# Reading a nanobody interface, one mutant at a time

A glutamine on one of the target's helices meets both the first and third binding loops (CDR1 and CDR3) of our starting nanobody. The target is a UPF0033 domain-containing protein from Betaproteobacteria. Every structure and every verdict on binding here comes from computation, not measurement.

Target sequence: MSEPHSDETLDVIGLNCPMPILRAKKALAAMEAGKILKVLATDKNAPDDFAAFCRQTGHQLLQVHNGEDGVMQMWVKHR

Starting nanobody: QVQLVESGGGLVQPGRSLRLSCAASGYTISGTLMAWYRQAPGKQRELVASITGSGNTNYADSVKGRFTISRDNGKNTVYLQMNSLKPEDTAVYYCNVVYYDYWGQGTQVTVSS

The predicted pose of the binder on its target:
């Protein structure tokens, strides 16, 4: 119930590196600055990859939540 | 200006090996996600291998056990060691900076008797 706000959701469950990043890049490119993309992933490399991606590109990784059944949730704010 | 220059391609017989190199300039590859792709004539470009900033690797099923991606941060270069080459590996091979979508010009690999 207290989930952070998001403007778009990207489902990359079951996809492995580099696919979650590739899909997130495409989704973010279609979004305006300041909008928030929620990413659903199961690749355990994803939180580290998204942190590095955001740091290098200027996007902001607002939160990472490890959900039930191994689904990680990440909120990425478009620079 | 970012440039990626692939090299090491050529014509080889099946079962032989090649090592591809991708030299980057204008971009530091340390700590970033790098990938190799390939494209055969008339086909879509396909992912071959990737390596994360921390060194974790992933491979397409068709090349697992035969190809190895690696990185030399001191030379700002990514490699693809290709062993036990098959005619189906014939393609142009491209180096890619995943985070920024930078691409090299490609290097041709032809595996034929």
């Amino acid at each position: 119930m207290s989930e952070p706000h998001s403007d778009e959701t990207l489902d990359v469950i079951g996809l492995n590196c580099p696919m979650p990043i590739l899909r997130a890049k495409k989704a973010l490119a279609a979004m305006e600055a300041g909008k928030i993309l929620k990413v659903l992933a199961t690749d355990k490399n994803a939180p580290d990859d998204f942190a590095a991606f955001c740091r290098q590109t200027g996007h902001q990784l607002l939160q990472v939540h490890n959900g039930e059944d191994g689904v990680m949730q990440m909120w990425v704010k478009h620079r | 200006q970012v440039q990626l220059v692939e090299s090491g391609g050529g014509l080889v017989q099946p079962g032989r090996s090649l090592r591809l190199s991708c030299a980057a300039s204008g971009y530091t590859i340390s700590g970033t996600l790098m990938a190799w792709y390939r494209q055969a004539p008339g086909k879509q470009r396909e992912l071959v291998a990737s390596i994360t900033g921390s060194g974790n690797t992933n491979y397409a099923d068709s090349v697992k056990g035969r190809f190895t991606i690696s990185r030399d941060n001191g030379k700002n270069t990514v490699y693809l060691q290709m062993n036990s080459l098959k005619p189906e590996d014939t393609a142009v091979y491209y180096c890619n900076v995943v985070y920024y979508d930078y691409w090299g010009q490609g290097t041709q690999v032809t595996v034929s008797s």

Numbering runs sequentially along each chain, without an antibody scheme. The target's site includes helical residues I21, L22, K25, D49, A52, F53, Q56 and T57, and loop residues C17 and P18. Mutations are always in the nanobody, and each mutant is compared with the current lead, the best design so far.

## 1. T32Q

Problem: In CDR1, T32 hydrogen-bonds to target Q56. How does the longer glutamine fare?

Solution: T32Q is predicted to weaken binding. Glutamine only grazes Q56, and binder Y27 also loses its hydrogen bond there. The extra length probably spoils the local geometry.

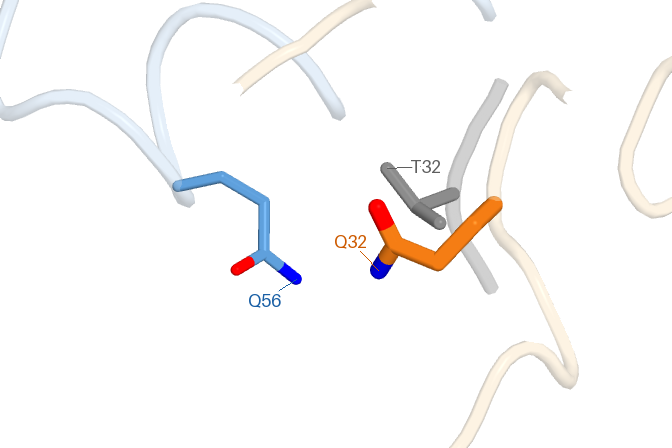
T32Q near target Q56, with the old side chain gray, the new one orange and target residues blue. Here and below, any dashes link polar atoms that lie close in one sampled model; a bond that most other predictions lack is treated as absent in the text.

## 2. T52H and V98E

Problem: T52 in CDR2 rests on target C17. V98 in CDR3 packs against target L22, and its backbone hydrogen-bonds to K25. What happens with T52H and V98E together?

Solution: The calculation strongly disfavors the pair and finds no reliable binding arrangement. A charge beside leucine could be costly, as could histidine's bulk, but we cannot separate their effects.

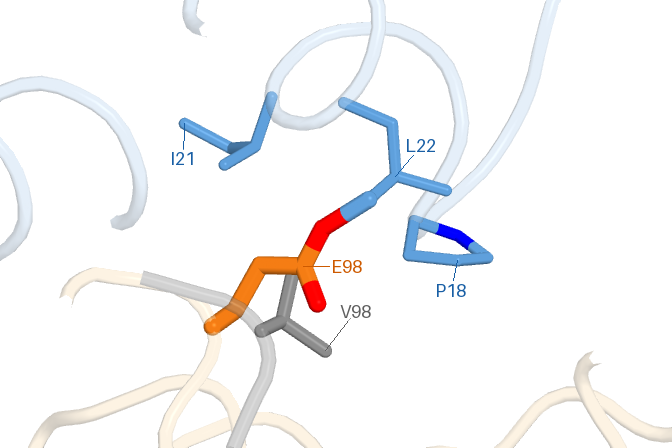
V98E with target P18, I21 and L22.

## 3. D101N

Problem: D101 in CDR3 brushes target K25. What does removing its charge do?

Solution: Predicted binding is essentially unchanged, and the lead stays. Asparagine also just brushes K25, suggesting that the charge contributes little.

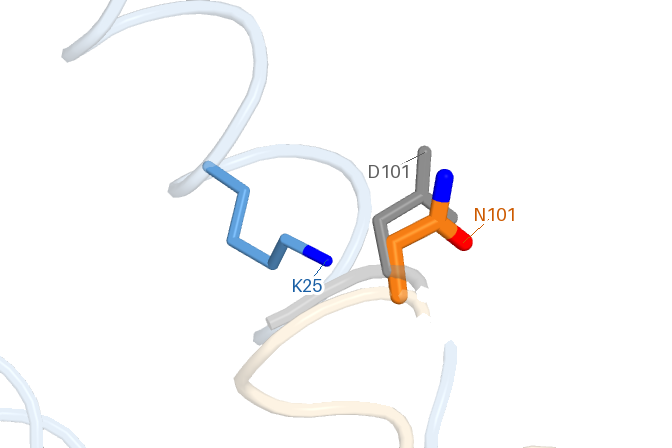
D101N beside target K25.

## 4. G53S

Problem: G53 in CDR2 has no consistent contact with the target. What does serine do here?

Solution: G53S is favored by the calculation and becomes the current lead. Serine's faint contact with target A52 hardly explains the gain, though replacing flexible glycine may steady the loop.

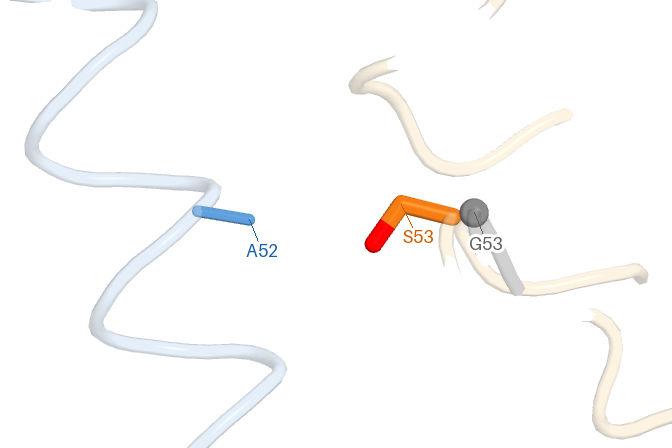
G53S near target A52.

## 5. S50R

Problem: S50 in CDR2 sits against target P18. How does a long, positively charged arginine compare?

Solution: S50R is predicted to diminish binding sharply, and no dependable pose emerges. Arginine probably cannot fit so close to the proline.

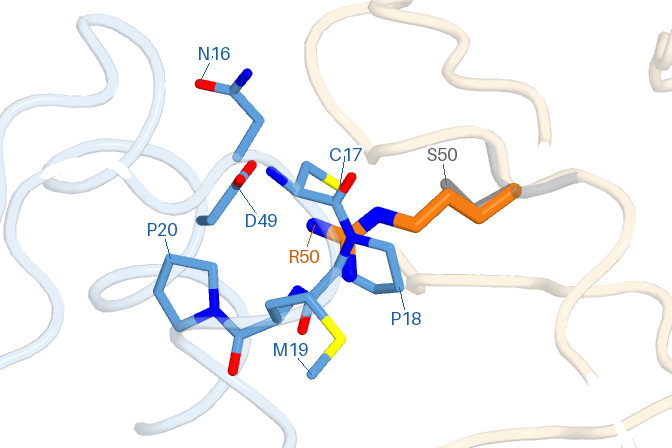
S50R laid onto the earlier design's pose, with target N16 through P20 and D49.

## 6. D101T

Problem: What if D101, with its glancing contact to target K25, becomes threonine?

Solution: The calculation disfavors this mutant. Threonine gains a hydrogen bond to K25, so the contacts do not explain the decline. An added bond does not guarantee a better design.

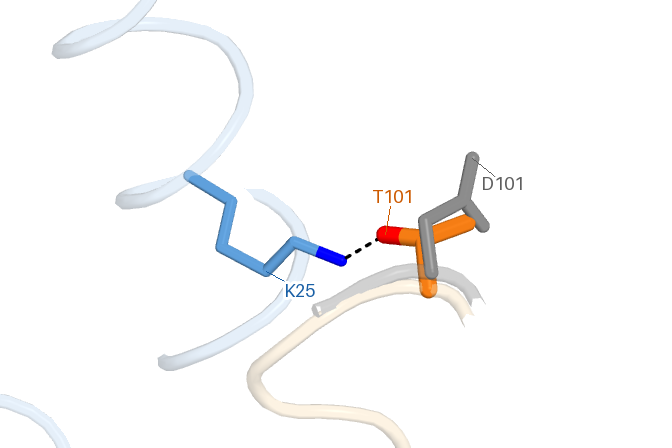
D101T beside target K25.

## 7. S50K

Problem: Lysine is slimmer than arginine. How does it do in place of S50, against target P18?

Solution: S50K is predicted to weaken binding severely. Again the complex has no trustworthy pose, which suggests that this spot rejects length, positive charge or both.

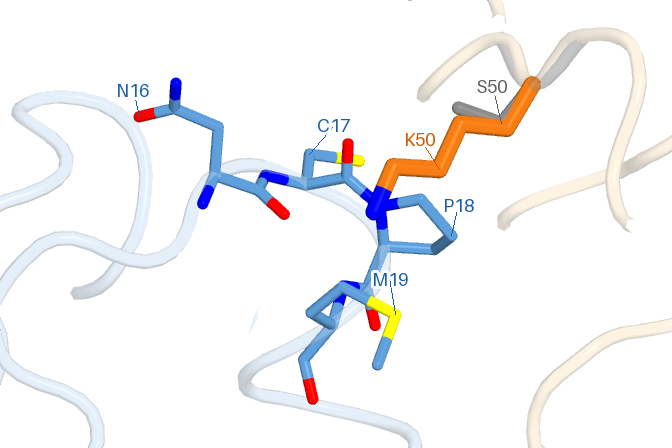
S50K laid onto the earlier design's pose, with target N16, C17, P18 and M19.

## 8. Y99D

Problem: Y99 in CDR3 nestles among target I21, A52, F53 and Q56, and hydrogen-bonds to the backbone of D49. What follows from aspartate?

Solution: Y99D is heavily disfavored by the calculation. Aspartate keeps only Q56. Binder T32 gains packing on Q56, but binder L33 leaves target C17 and binder Y100 leaves target T57. A short, charged group seems a poor filling for this largely hydrophobic pocket.

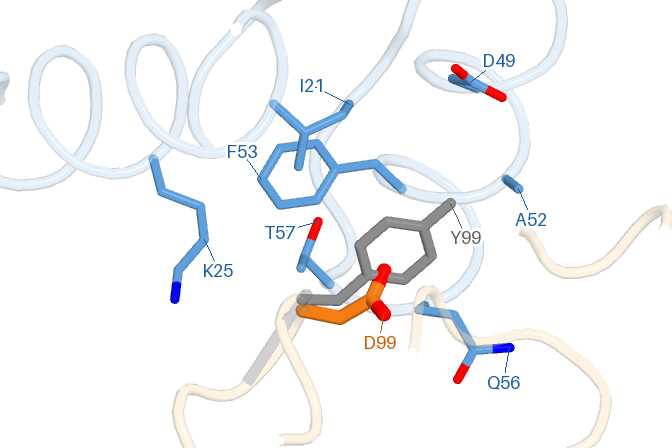
Y99D with target I21, D49, A52, F53 and Q56.

## 9. T52R

Problem: T52 packs against target C17, with acidic target residues nearby. What does arginine bring?

Solution: Binding is predicted to weaken. Arginine contacts C17, N45 and D49 and forms salt bridges with D43 and D49, while binder G31 and T32 gain hydrogen bonds to target Q56. However, binder N56 loses its bond to target N45. Perhaps that loss and the cost of confining a flexible, charged side chain outweigh the gains.

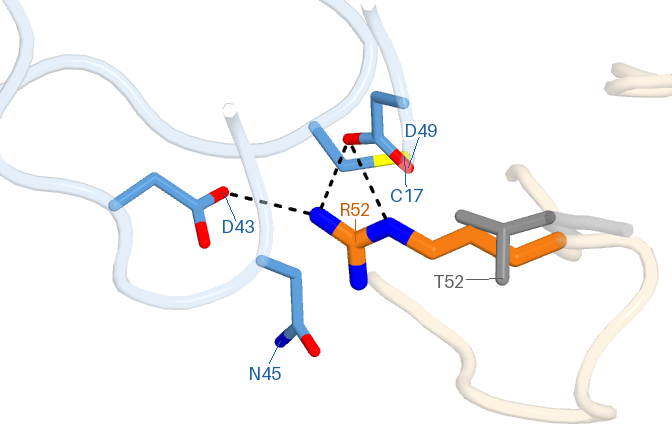
T52R with target C17, D43, N45 and D49.

## 10. S50A

Problem: What happens when S50, lying on target P18, loses its hydroxyl?

Solution: S50A is predicted to boost binding and takes over as the current lead. Alanine keeps the P18 contact, and the backbone of binder G31 gains a hydrogen bond to target Q56. A small nonpolar group likely suits the proline ring, consistent with the arginine and lysine results.

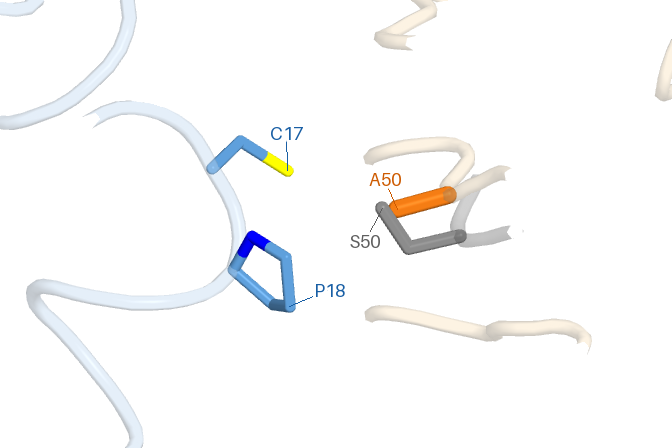
S50A with target C17 and P18.

## 11. V98P

Problem: V98 now touches target P18, I21 and L22, with its backbone bond to K25 intact. How does rigid proline compare?

Solution: The calculation sees no real difference, so valine stays. Proline retains P18 and the K25 bond but gives up I21 and L22. Binder Y99 gains a hydrogen bond to target D49, while binder G31 and T52 lose contacts with Q56 and D49, respectively. Added rigidity may offset the lost packing.

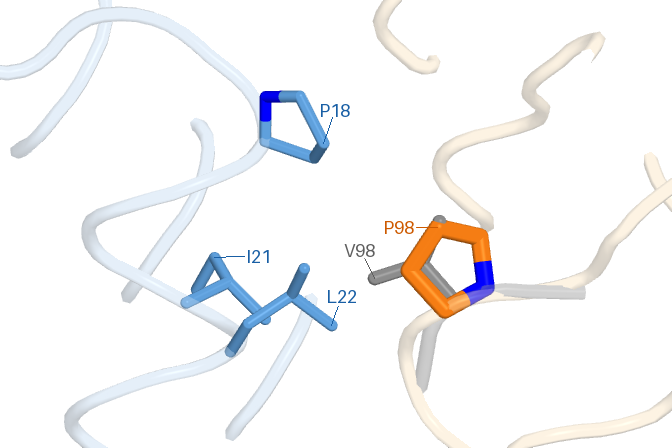
V98P with target P18, I21 and L22.

## 12. Y99F

Problem: The hydroxyl of Y99 bonds to the backbone of target D49. What does removing it do?

Solution: Y99F is predicted to strengthen binding and becomes the current lead. The ring still meets I21, A52, F53 and Q56. Binder L33 now packs on D49, and binder S53 hydrogen-bonds to it through both backbone and side chain, although G31 loses Q56 and T52 loses D49. Removing the hydroxyl may let these neighbors settle around D49.

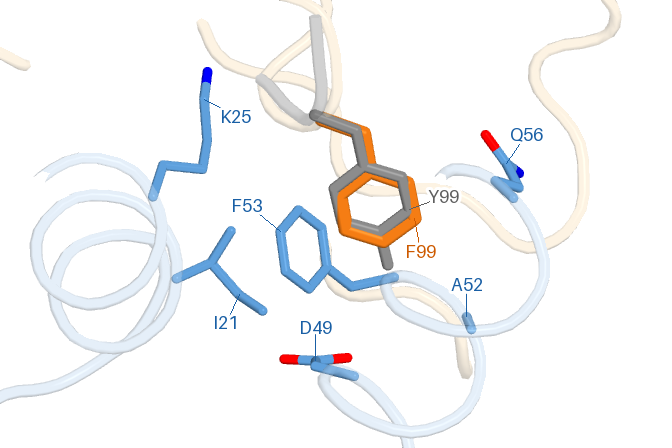
Y99F with target I21, D49, A52, F53 and Q56.

## 13. F99M

Problem: F99 lies among target I21, A52, F53 and Q56. How does methionine, hydrophobic but flexible, perform?

Solution: A large drop in binding is predicted. Methionine misses I21, and binder Y100 loses target T57. The pocket appears to need a broad ring as well as hydrophobicity.

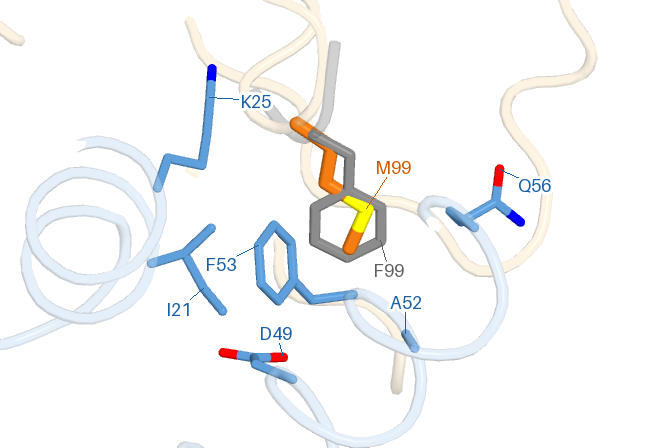
F99M with target I21, A52, F53 and Q56.

## 14. S54N and Y100F

Problem: S54 in CDR2 skims target N45 and D48. Y100 in CDR3 lies on target Q56 and T57 and hydrogen-bonds to the Q56 backbone. What do S54N and Y100F do together?

Solution: The calculation favors this mutant, and both mutations enter the current lead. N54 packs against D48 and hydrogen-bonds to it, plausibly through its longer reach. F100 keeps its packing without the hydrogen bond. Either mutation, or both, could account for the gain.

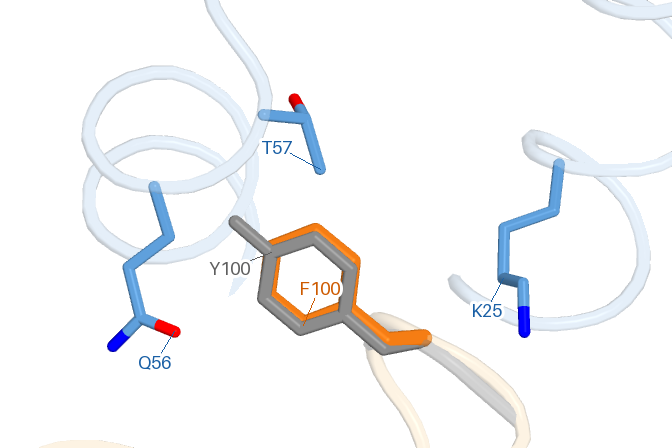
Y100F with target K25, Q56 and T57.

## 15. F99H

Problem: What if a smaller, polar ring replaces F99 among target I21, A52, F53 and Q56?

Solution: F99H is predicted to diminish binding greatly. Histidine keeps only A52 and F53. Binder N56 and N58 gain packing on target N45 and C17, respectively, but L33 and S53 lose packing and hydrogen bonds at D49. Aromaticity alone seems insufficient.

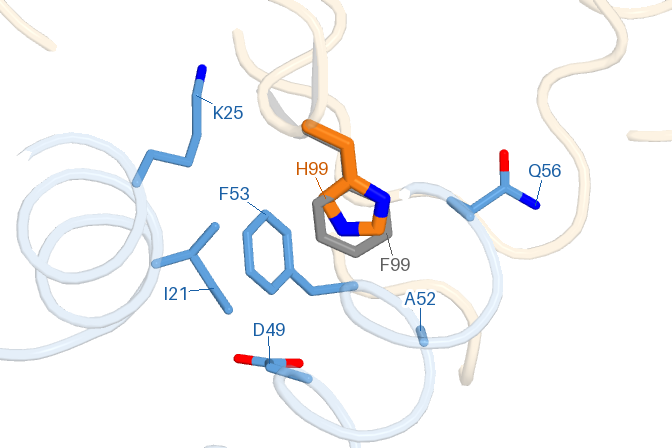
F99H with target I21, D49, A52, F53 and Q56.

## 16. F100N

Problem: F100 covers target Q56 and T57. How does asparagine fare on these polar residues?

Solution: The calculation strongly disfavors F100N. Asparagine makes only fleeting contact with K25, Q56 and T57. Binder Y27 loses its bond to Q56, while L33 and A50 lose packing on target D49 and C17, respectively. A broad ring here probably helps seat the whole interface.

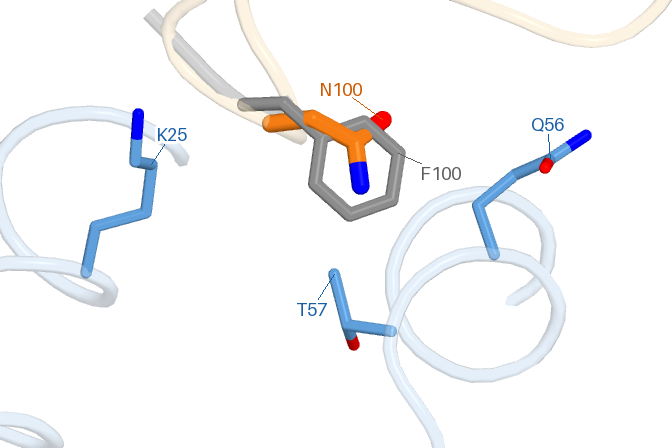
F100N with target K25, Q56 and T57.

## 17. F99Y

Problem: F99 occupies the pocket at target I21 and F53. With N54 and F100 now present, what does restoring tyrosine do?

Solution: F99Y is predicted to weaken binding. The bond to the target's D49 backbone returns, but binder L33 and S53 lose packing on D49, and binder A50 loses target C17. Again the hydroxyl seems to cost more than it supplies.

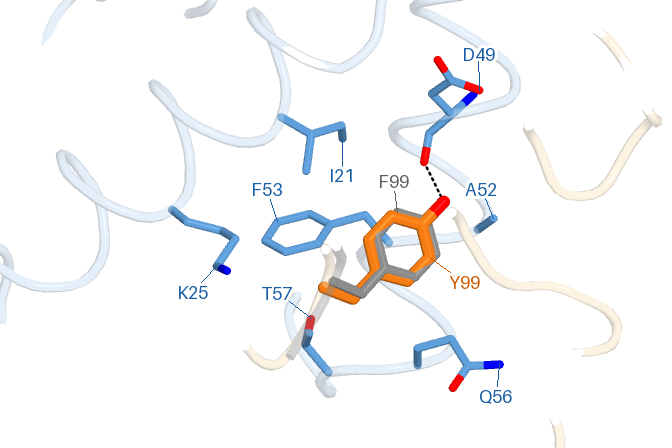
F99Y with target I21, D49, A52, F53 and Q56.

## What this target wants

The best design is mutant 14, carrying S50A, G53S, S54N, Y99F and Y100F. It is predicted to bind far better than the start, with a confidently modelled interface.

Final nanobody: QVQLVESGGGLVQPGRSLRLSCAASGYTISGTLMAWYRQAPGKQRELVAAITSNGNTNYADSVKGRFTISRDNGKNTVYLQMNSLKPEDTAVYYCNVVFFDYWGQGTQVTVSS

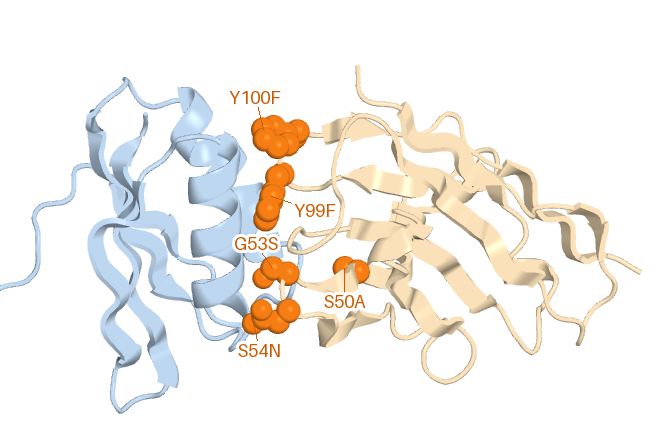
The final complex, with the target pale blue, the binder pale orange and side chains that differ from the start as orange spheres.

The predictions favor an aromatic core in CDR3: phenylalanine at binder position 99, among target I21, A52, F53 and Q56, and a large ring at 100, over Q56 and T57. Beside that core, binder L33, L47, A50 and V98 cover the hydrophobic patch around target P18. Position 50 does best small and nonpolar, while 98 tolerates proline.

Around the rim, the favored design uses neutral polar side chains: binder S53 bonds to target D49, N54 to D48, N56 to N45, N58 to the C17 backbone, and Y27 to Q56.

The predictions argue against long cationic side chains at binder positions 50 and 52, aspartate, histidine or methionine at 99, asparagine at 100, glutamine at 32 and threonine at 101. They also discourage adding a hydrogen bond or salt bridge at the expense of the surrounding fit.